# Editing a minibinder against a Chitinophaga plug domain protein

The starting design was a 69-residue minibinder with a helix and three strands, set against a TonB-dependent receptor plug domain-containing protein from Chitinophaga.

Target sequence: MKWTVLCVILLAAFSAQAQTGTPENGSPENDSTFYVVDSVAVGLGSMHDLSPEKIASISVVSGAGVVRKYGERAANGVIYIETKVFARKHYTALFANSSAAYKQLLTENKGDDTHFAYVLNGRLLTINPEGELSAIQLTELRAISVMQPKDLQRIYGVKDKVAGVLITTSTSSGAAHGGGGVITAK

Starting binder: MSKLLAILRRLIDFIRLLIERADDDDDDDDIEIFVEIIAEEPDYVRFKIEFNDGKREWSIEVKIKKEPQ

In silico complex, binder last:
Amino acid sequence: MKWTVLCVILLAAFSAQAQTGTPENGSPENDSTFYVVDSVAVGLGSMHDLSPEKIASISVVSGAGVVRKYGERAANGVIYIETKVFARKHYTALFANSSAAYKQLLTENKGDDTHFAYVLNGRLLTINPEGELSAIQLTELRAISVMQPKDLQRIYGVKDKVAGVLITTSTSSGAAHGGGGVITAK
Amino acid sequence: MSKLLAILRRLIDFIRLLIERADDDDDDDDIEIFVEIIAEEPDYVRFKIEFNDGKREWSIEVKIKKEPQ
């Protein structure tokens, strides 16, 4: 079994700023990586209930800043993990503060957005909307619109949602840059 | 260059560990992993890791950055 990861030329630019440790193989306890889940520092053993489908995003941050904040345990960098639950709180707050129509929609649904469909820059989000939406910065956010279910079904083919939420950001055009590969893991 | 590869391998090994802990089906099913670069910025790279085990699809947004001094 082989893992194939397509590596991009960006390694040189990242290496100029990054100091990261290489964990030892064979044991999680030999992994000196420092983890922060939803703003709470955790050990690897305390992540038993964390499954990959619950994760929205991972940020790997290294440098003197995280060492100042967390001490020597962050010397090899920090892995920040944001769960889908936490991501929803983040982006729903951002959107509600930016759009009265969204705030009203969210309030009418008692803060529960699980029955909304999200369209980001014309693309329907299906697999991990929480991760993509939580990555949106306030300074990138340009417009939020609420779409009725029948228009959502007519335009995007989406059924069984109470509303569509259309989001436009300043980084929509040409943002995706191809660099993919297939990795078969066992 | 080798540092980014080590970070990616560590992240993939970590995610594989989470999959194995959450899924008692520790059989020979292949897990396909696809990496797509989303954005290149002066101080970070953002990419998406997609997973497929033949039964489910999921993805994780990933950002790797170095904080300034």

The binder's helix laid Leu11, Phe14, Ile15 and Leu18 against a hydrophobic target surface that included Tyr35, Leu44, Met47, Leu50, Ile58 and Val60. Its third strand formed backbone hydrogen bonds along the target strand running from Ala56 to Val60. All structures and binding effects described here came from computation, not experiment.

## Variant 1: Arg16 to Tyr, Leu18 to Ile, Ala22 to Phe

In the binder's helix, Arg16 hydrogen-bonded to the backbone of target Lys186, Leu18 touched target Leu50, and Ala22 grazed target Ser51. The predicted verdict was essentially unchanged binding, so the starting design stayed. Tyr16 found no lasting partner, while Ile18 and Phe22 met target Pro52. Binder Ile19 lost that proline, suggesting that contacts had merely been traded.

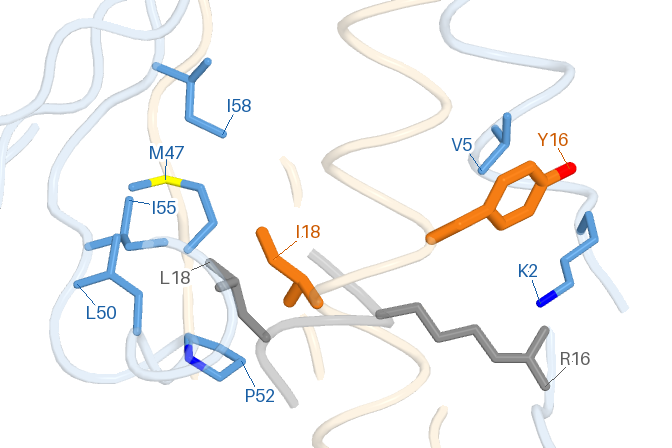
Leu18 to Ile and Arg16 to Tyr, with old side chains in gray, new ones in orange and target residues, including Leu50 and Pro52, in blue. The close-ups each come from a single predicted structure, whose polar contacts are dashed; the text follows the consensus of the predictions, so the two can differ.

## Variant 2: Trp58 to Phe

Trp58, in the binder's third strand, lay against target Glu53. Relative to the best design so far, the edit barely altered the predicted association and was not kept. Phe58 touched the same glutamate, so the smaller ring apparently sufficed.

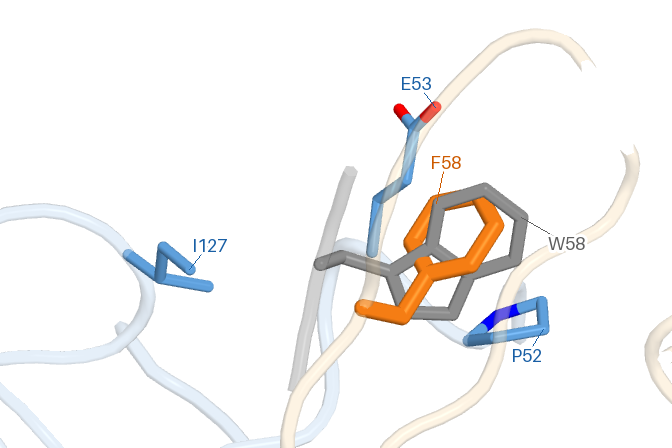
Trp58 to Phe beside target Pro52, Glu53 and Ile127.

## Variant 3: Ile33 to Gly, Glu61 to Lys

Ile33, in the binder's first strand, brushed target Ile183 and Ala185. Glu61, in the third, made backbone bonds with target Ala56 and Ile58 and sat near the like-charged target Glu132. In short, binding was likely worse, and the pair was dropped. No reliable bound arrangement emerged. Lysine might have suited Glu132, but glycine tends to destabilize strands, and the two effects could not be separated.

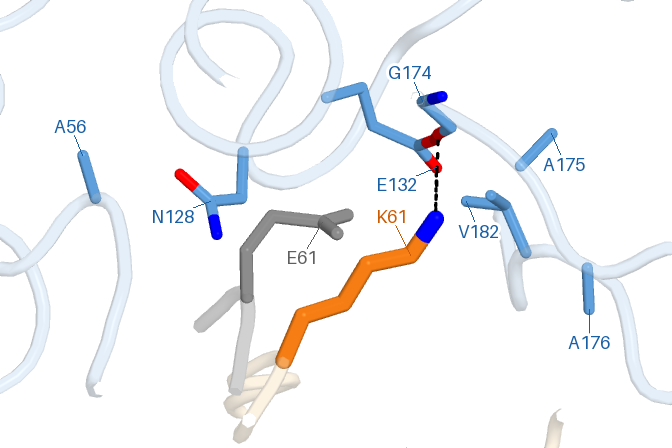
Glu61 to Lys with target Ala56, Asn128 and Glu132.

## Variant 4: Ile12 to Thr, Glu40 to Thr

Ile12, in the binder's helix, grazed target Ile183, and Glu40, in the first strand, had no regular partner. The computed verdict was about the same binding, and neither edit was retained. Thr12 reached target Cys7 as the binder moved, while Thr40 remained unengaged. Both positions seemed peripheral.

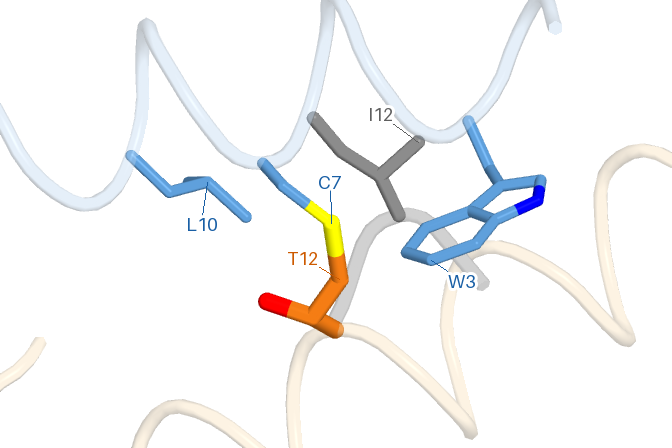
Ile12 to Thr near target Trp3, Cys7 and Leu10, with the old binder overlaid on the new pose.

## Variant 5: Leu5 to Trp, Ile64 to Asn

The binder's helical Leu5 made no consistent contact, whereas third-strand Ile64 rested on target Val60. Compared with the best design so far, these edits greatly weakened the predicted association and were discarded. The complex could not be modelled with confidence. Asparagine may have spoiled a hydrophobic contact beside the paired strands, though the bulky tryptophan could also have interfered.

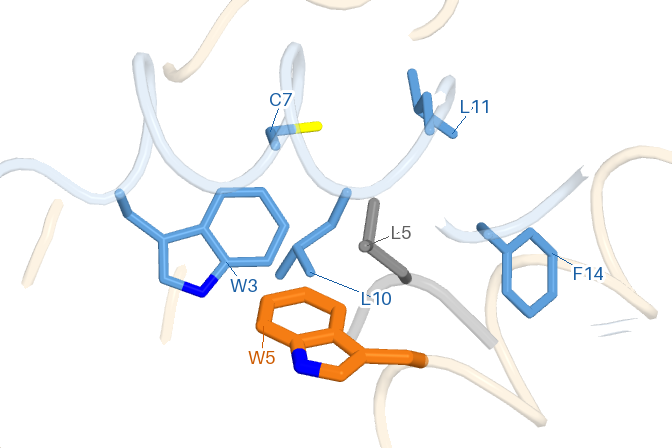
Leu5 to Trp near target Trp3, Cys7, Leu10 and Leu11.

## Variant 6: Arg21 to Trp, Phe34 to Glu

Arg21, in the binder's helix, touched target His48, and first-strand Phe34 skimmed target Val182. The short version was likely better binding, making this the best design so far. Trp21 spread across target Leu44, Met47 and His48, and Glu34 settled against Val182. A broad aromatic ring plausibly covered this largely nonpolar patch better than arginine, although neither edit was tested alone.

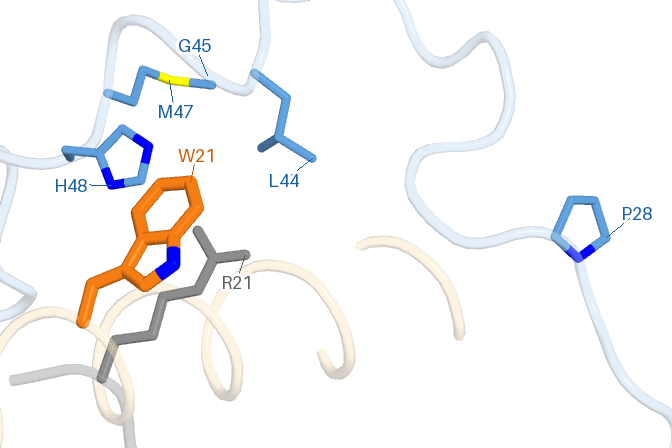
Arg21 to Trp beside target Leu44, Met47 and His48.

## Variant 7: Lys48 to Arg

Lys48, in the binder's second strand, now had no persistent target contact. The predicted verdict was improved binding, and the edit was carried forward. Arg48 formed a salt bridge with target Glu132, despite lying near the positive target Arg123. Since both side chains carry the same charge, arginine's reach and forked hydrogen-bonding tip probably made the difference.

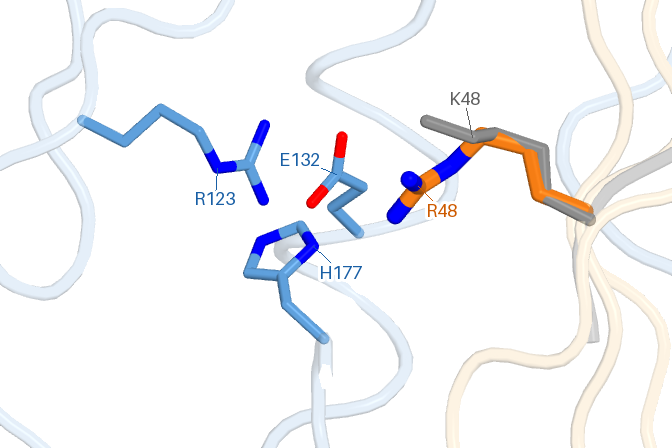
Lys48 to Arg with target Arg123, Glu132 and His177.

## Variant 8: Leu18 to Met

The binder's helical Leu18 now rested on target Pro52. Relative to the best design so far, methionine weakened the modelled association, so leucine stayed. Met18 touched target Ser51, Pro52 and Ile55, a wider reach that did not explain the loss. Its flexibility may have been a cost.

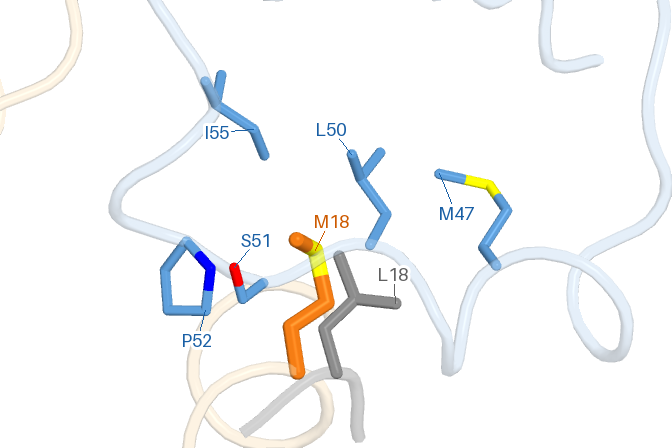
Leu18 to Met beside target Ser51, Pro52 and Ile55.

## Variant 9: Leu11 to Val, Glu67 to Asp

Leu11, in the binder's helix, contacted target Ile58, Val60 and Ile79. Glu67, in its tail, touched target Val61 and made a backbone bond with target Ser62. In brief, binding was likely better, and both edits were kept. Val11 retained only Ile58, and Asp67 just brushed Ser62. However, the binder resettled, with its Arg48, Ser59 and Lys63 gaining contacts to target Glu132, Ile127 and Ser59, respectively. The shorter side chains may have allowed a better fit elsewhere.

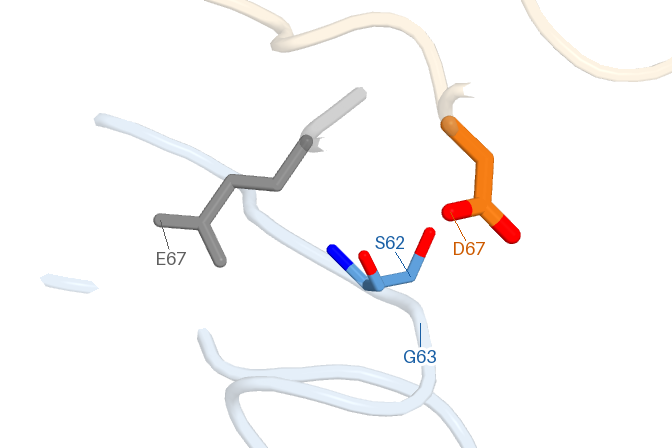
Glu67 to Asp near target Ser62 and Gly63, with the old binder overlaid on the new pose.

## Variant 10: Arg10 to Gln, Arg48 to Tyr

The binder's helical Arg10 hydrogen-bonded to target Thr33, and Arg48 held the salt bridge to target Glu132. The computed verdict was sharply reduced binding, and both arginines stayed. Gln10 preserved the hydrogen bond, but Tyr48 only skimmed target Ile127, Asn128 and Glu132. The missing salt bridge was the likelier cause, consistent with variant 7.

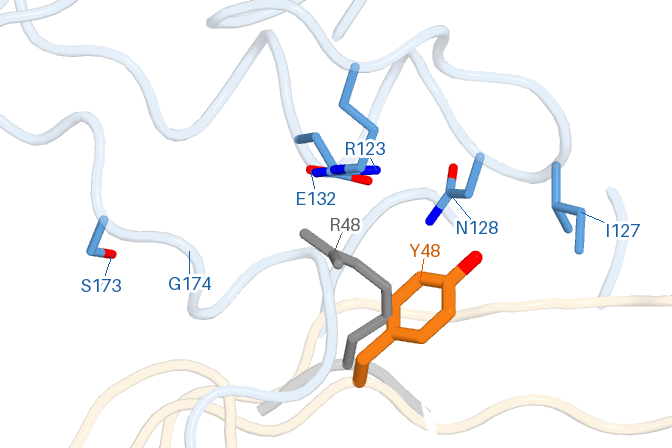
Arg48 to Tyr with target Arg123, Ile127, Asn128 and Glu132.

## Variant 11: Phe14 to Leu, Ala39 to Lys, Trp58 to Phe

The binder's helical Phe14 contacted target Tyr35, Leu44, Met47, Ile58 and Ile81. First-strand Ala39 grazed target Ser173, while Trp58 touched target Pro52 and hydrogen-bonded to target Glu53. Against the best design so far, the trio strengthened the predicted association and was adopted. Leu14 kept only Tyr35, and Phe58 only Pro52. Lys39 met target Ser172 and formed a salt bridge with target Glu140. That charge pair was a plausible source of the gain, but no variant isolated it.

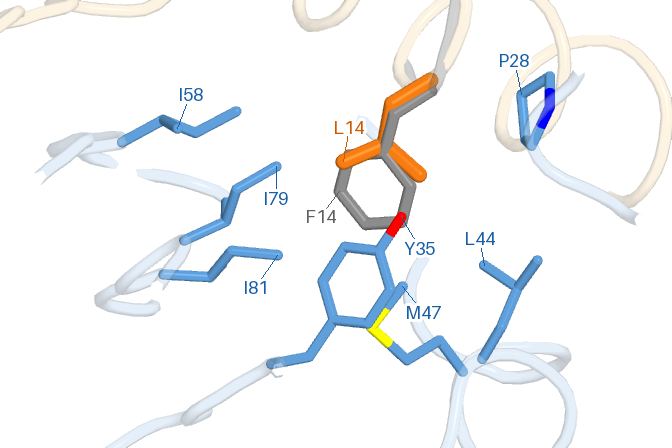
Phe14 to Leu among target Tyr35, Leu44, Met47, Ile58 and Ile81.

## Variant 12: Leu18 to Asp, Asp30 to Arg

Binder Leu18 lay against target Met47 and Pro52, while Asp30, in a loop, lacked a stable partner. The short version was likely much worse binding, and the pair was dropped. Arg30 reached target Thr184. Asp18 hydrogen-bonded to target Ser51 but sat near target Glu53, and binder Leu17 and Ile19 lost their hydrophobic contacts. Charge repulsion at a largely nonpolar site probably unsettled the helix.

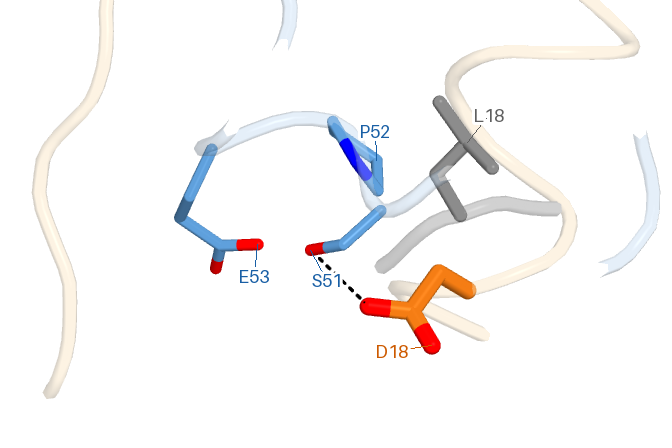
Leu18 to Asp near target Ser51, Pro52 and Glu53, with the old binder overlaid on the new pose.

## Variant 13: Leu14 to Asn, Lys39 to Gln

Binder Leu14 touched target Tyr35, and Lys39 paired with target Glu140. The predicted verdict was greatly reduced binding, so neither edit was kept. Asn14 hydrogen-bonded to Tyr35, but binder Leu17 and Trp21 lost target Leu44, and neutral Gln39 made only a glancing contact with Glu140. Either the polar residue in the hydrophobic patch or the lost salt bridge could have been responsible.

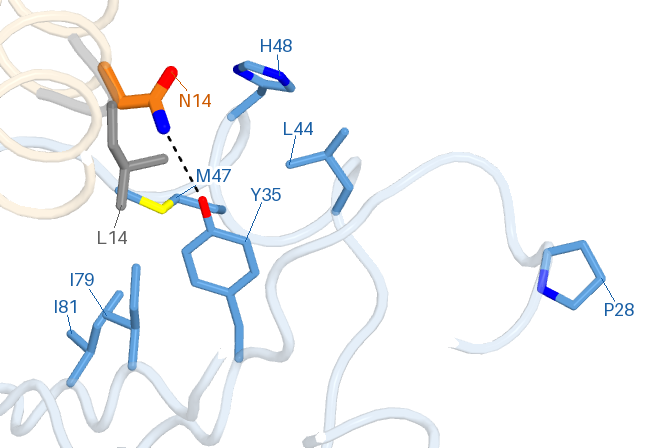
Leu14 to Asn among target Tyr35, Leu44 and Met47.

## Variant 14: Leu17 to Val, Val35 to Trp, Glu50 to Trp

The binder's helical Leu17 touched target Leu44. First-strand Val35 brushed target Gly181 and Ile183, and second-strand Glu50 had no lasting contact. Relative to the best design so far, the edits hardly altered the modelled association and were left behind. Val17 only grazed target Pro28, Trp35 target Leu6 and Ile183, and Trp50 target Ile127. The large rings apparently found no pocket to fill.

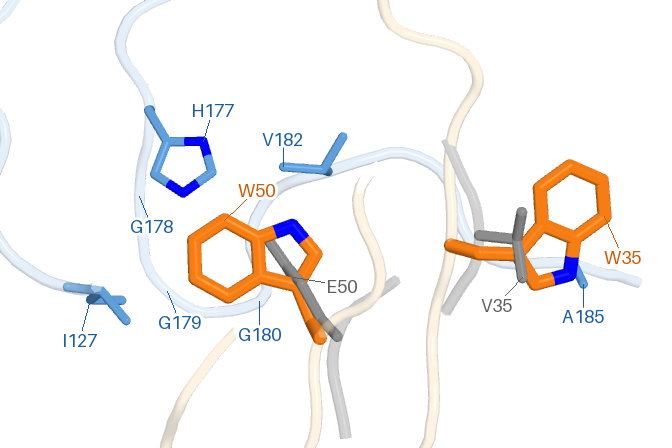
Val35 to Trp and Glu50 to Trp with target Ile127, His177 and Val182.

## Variant 15: Ile15 to Gln, Arg16 to Leu

In the binder's helix, Ile15 rested on target Ile58, and Arg16 skimmed target Ala185. In short, binding was likely far worse, and the edits were discarded. Neither new residue held a contact, and binder Leu17 and Trp21 lost target Leu44, although the tail gained backbone bonds. Because Arg16 had been replaced without evident harm in variant 1, losing hydrophobic Ile15 seemed the likelier cause.

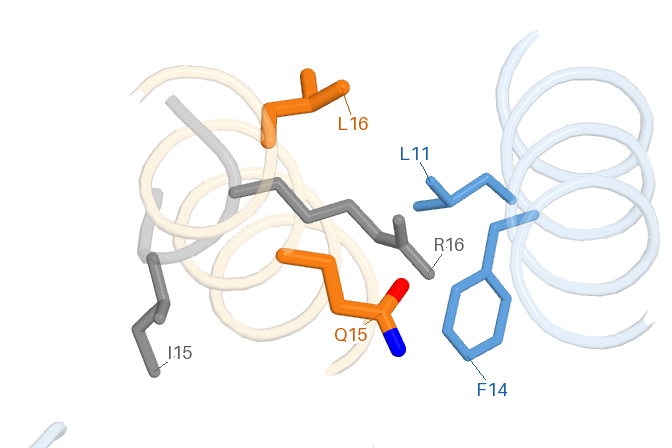
Ile15 to Gln and Arg16 to Leu near target Leu11 and Phe14, with the old binder overlaid on the new pose.

## The final design and what the target favors

Variant 11 was the best overall, with a confidently modelled interface and far better predicted binding than the start. Its altered positions were Val11, Leu14, Trp21, Glu34, Lys39, Arg48, Phe58 and Asp67.

Final binder: MSKLLAILRRVIDLIRLLIEWADDDDDDDDIEIEVEIIKEEPDYVRFRIEFNDGKREFSIEVKIKKDPQ

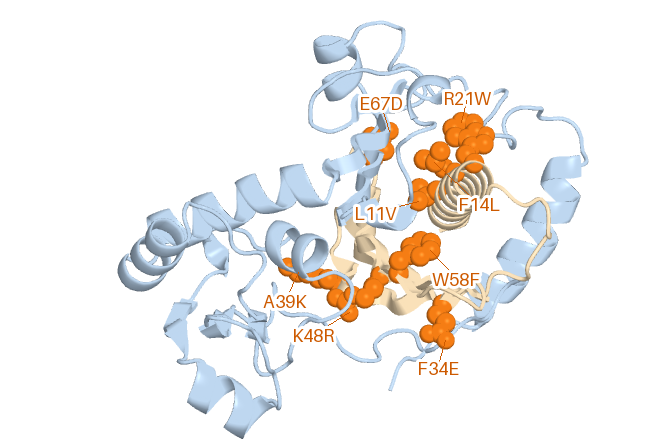
The final complex, with the target in pale blue, the binder in pale orange and side chains that differ from the start as orange spheres.

The predictions favored a nonpolar helix face on the binder: Val11 and Ile15 against target Ile58, Leu14 against target Tyr35, Leu18 against target Met47 and Pro52, and broad Trp21 over target Leu44, Met47 and His48. They also favored a third strand paired with the target's backbone, with hydrophobic Ile60 and Ile64 alongside and an aromatic ring at position 58. Positive side chains suited the target's glutamates, most clearly binder Arg48 at Glu132 and probably binder Lys39 at Glu140.

The predictions disfavored methionine at binder position 18. With less certainty, since the edits came in pairs, they argued against polar residues at positions 14, 15, 18 and 64, neutral ones at 39 and 48, and glycine at 33 together with lysine at 61. Extra bulk or a wider spread of contacts did not by itself improve predicted binding.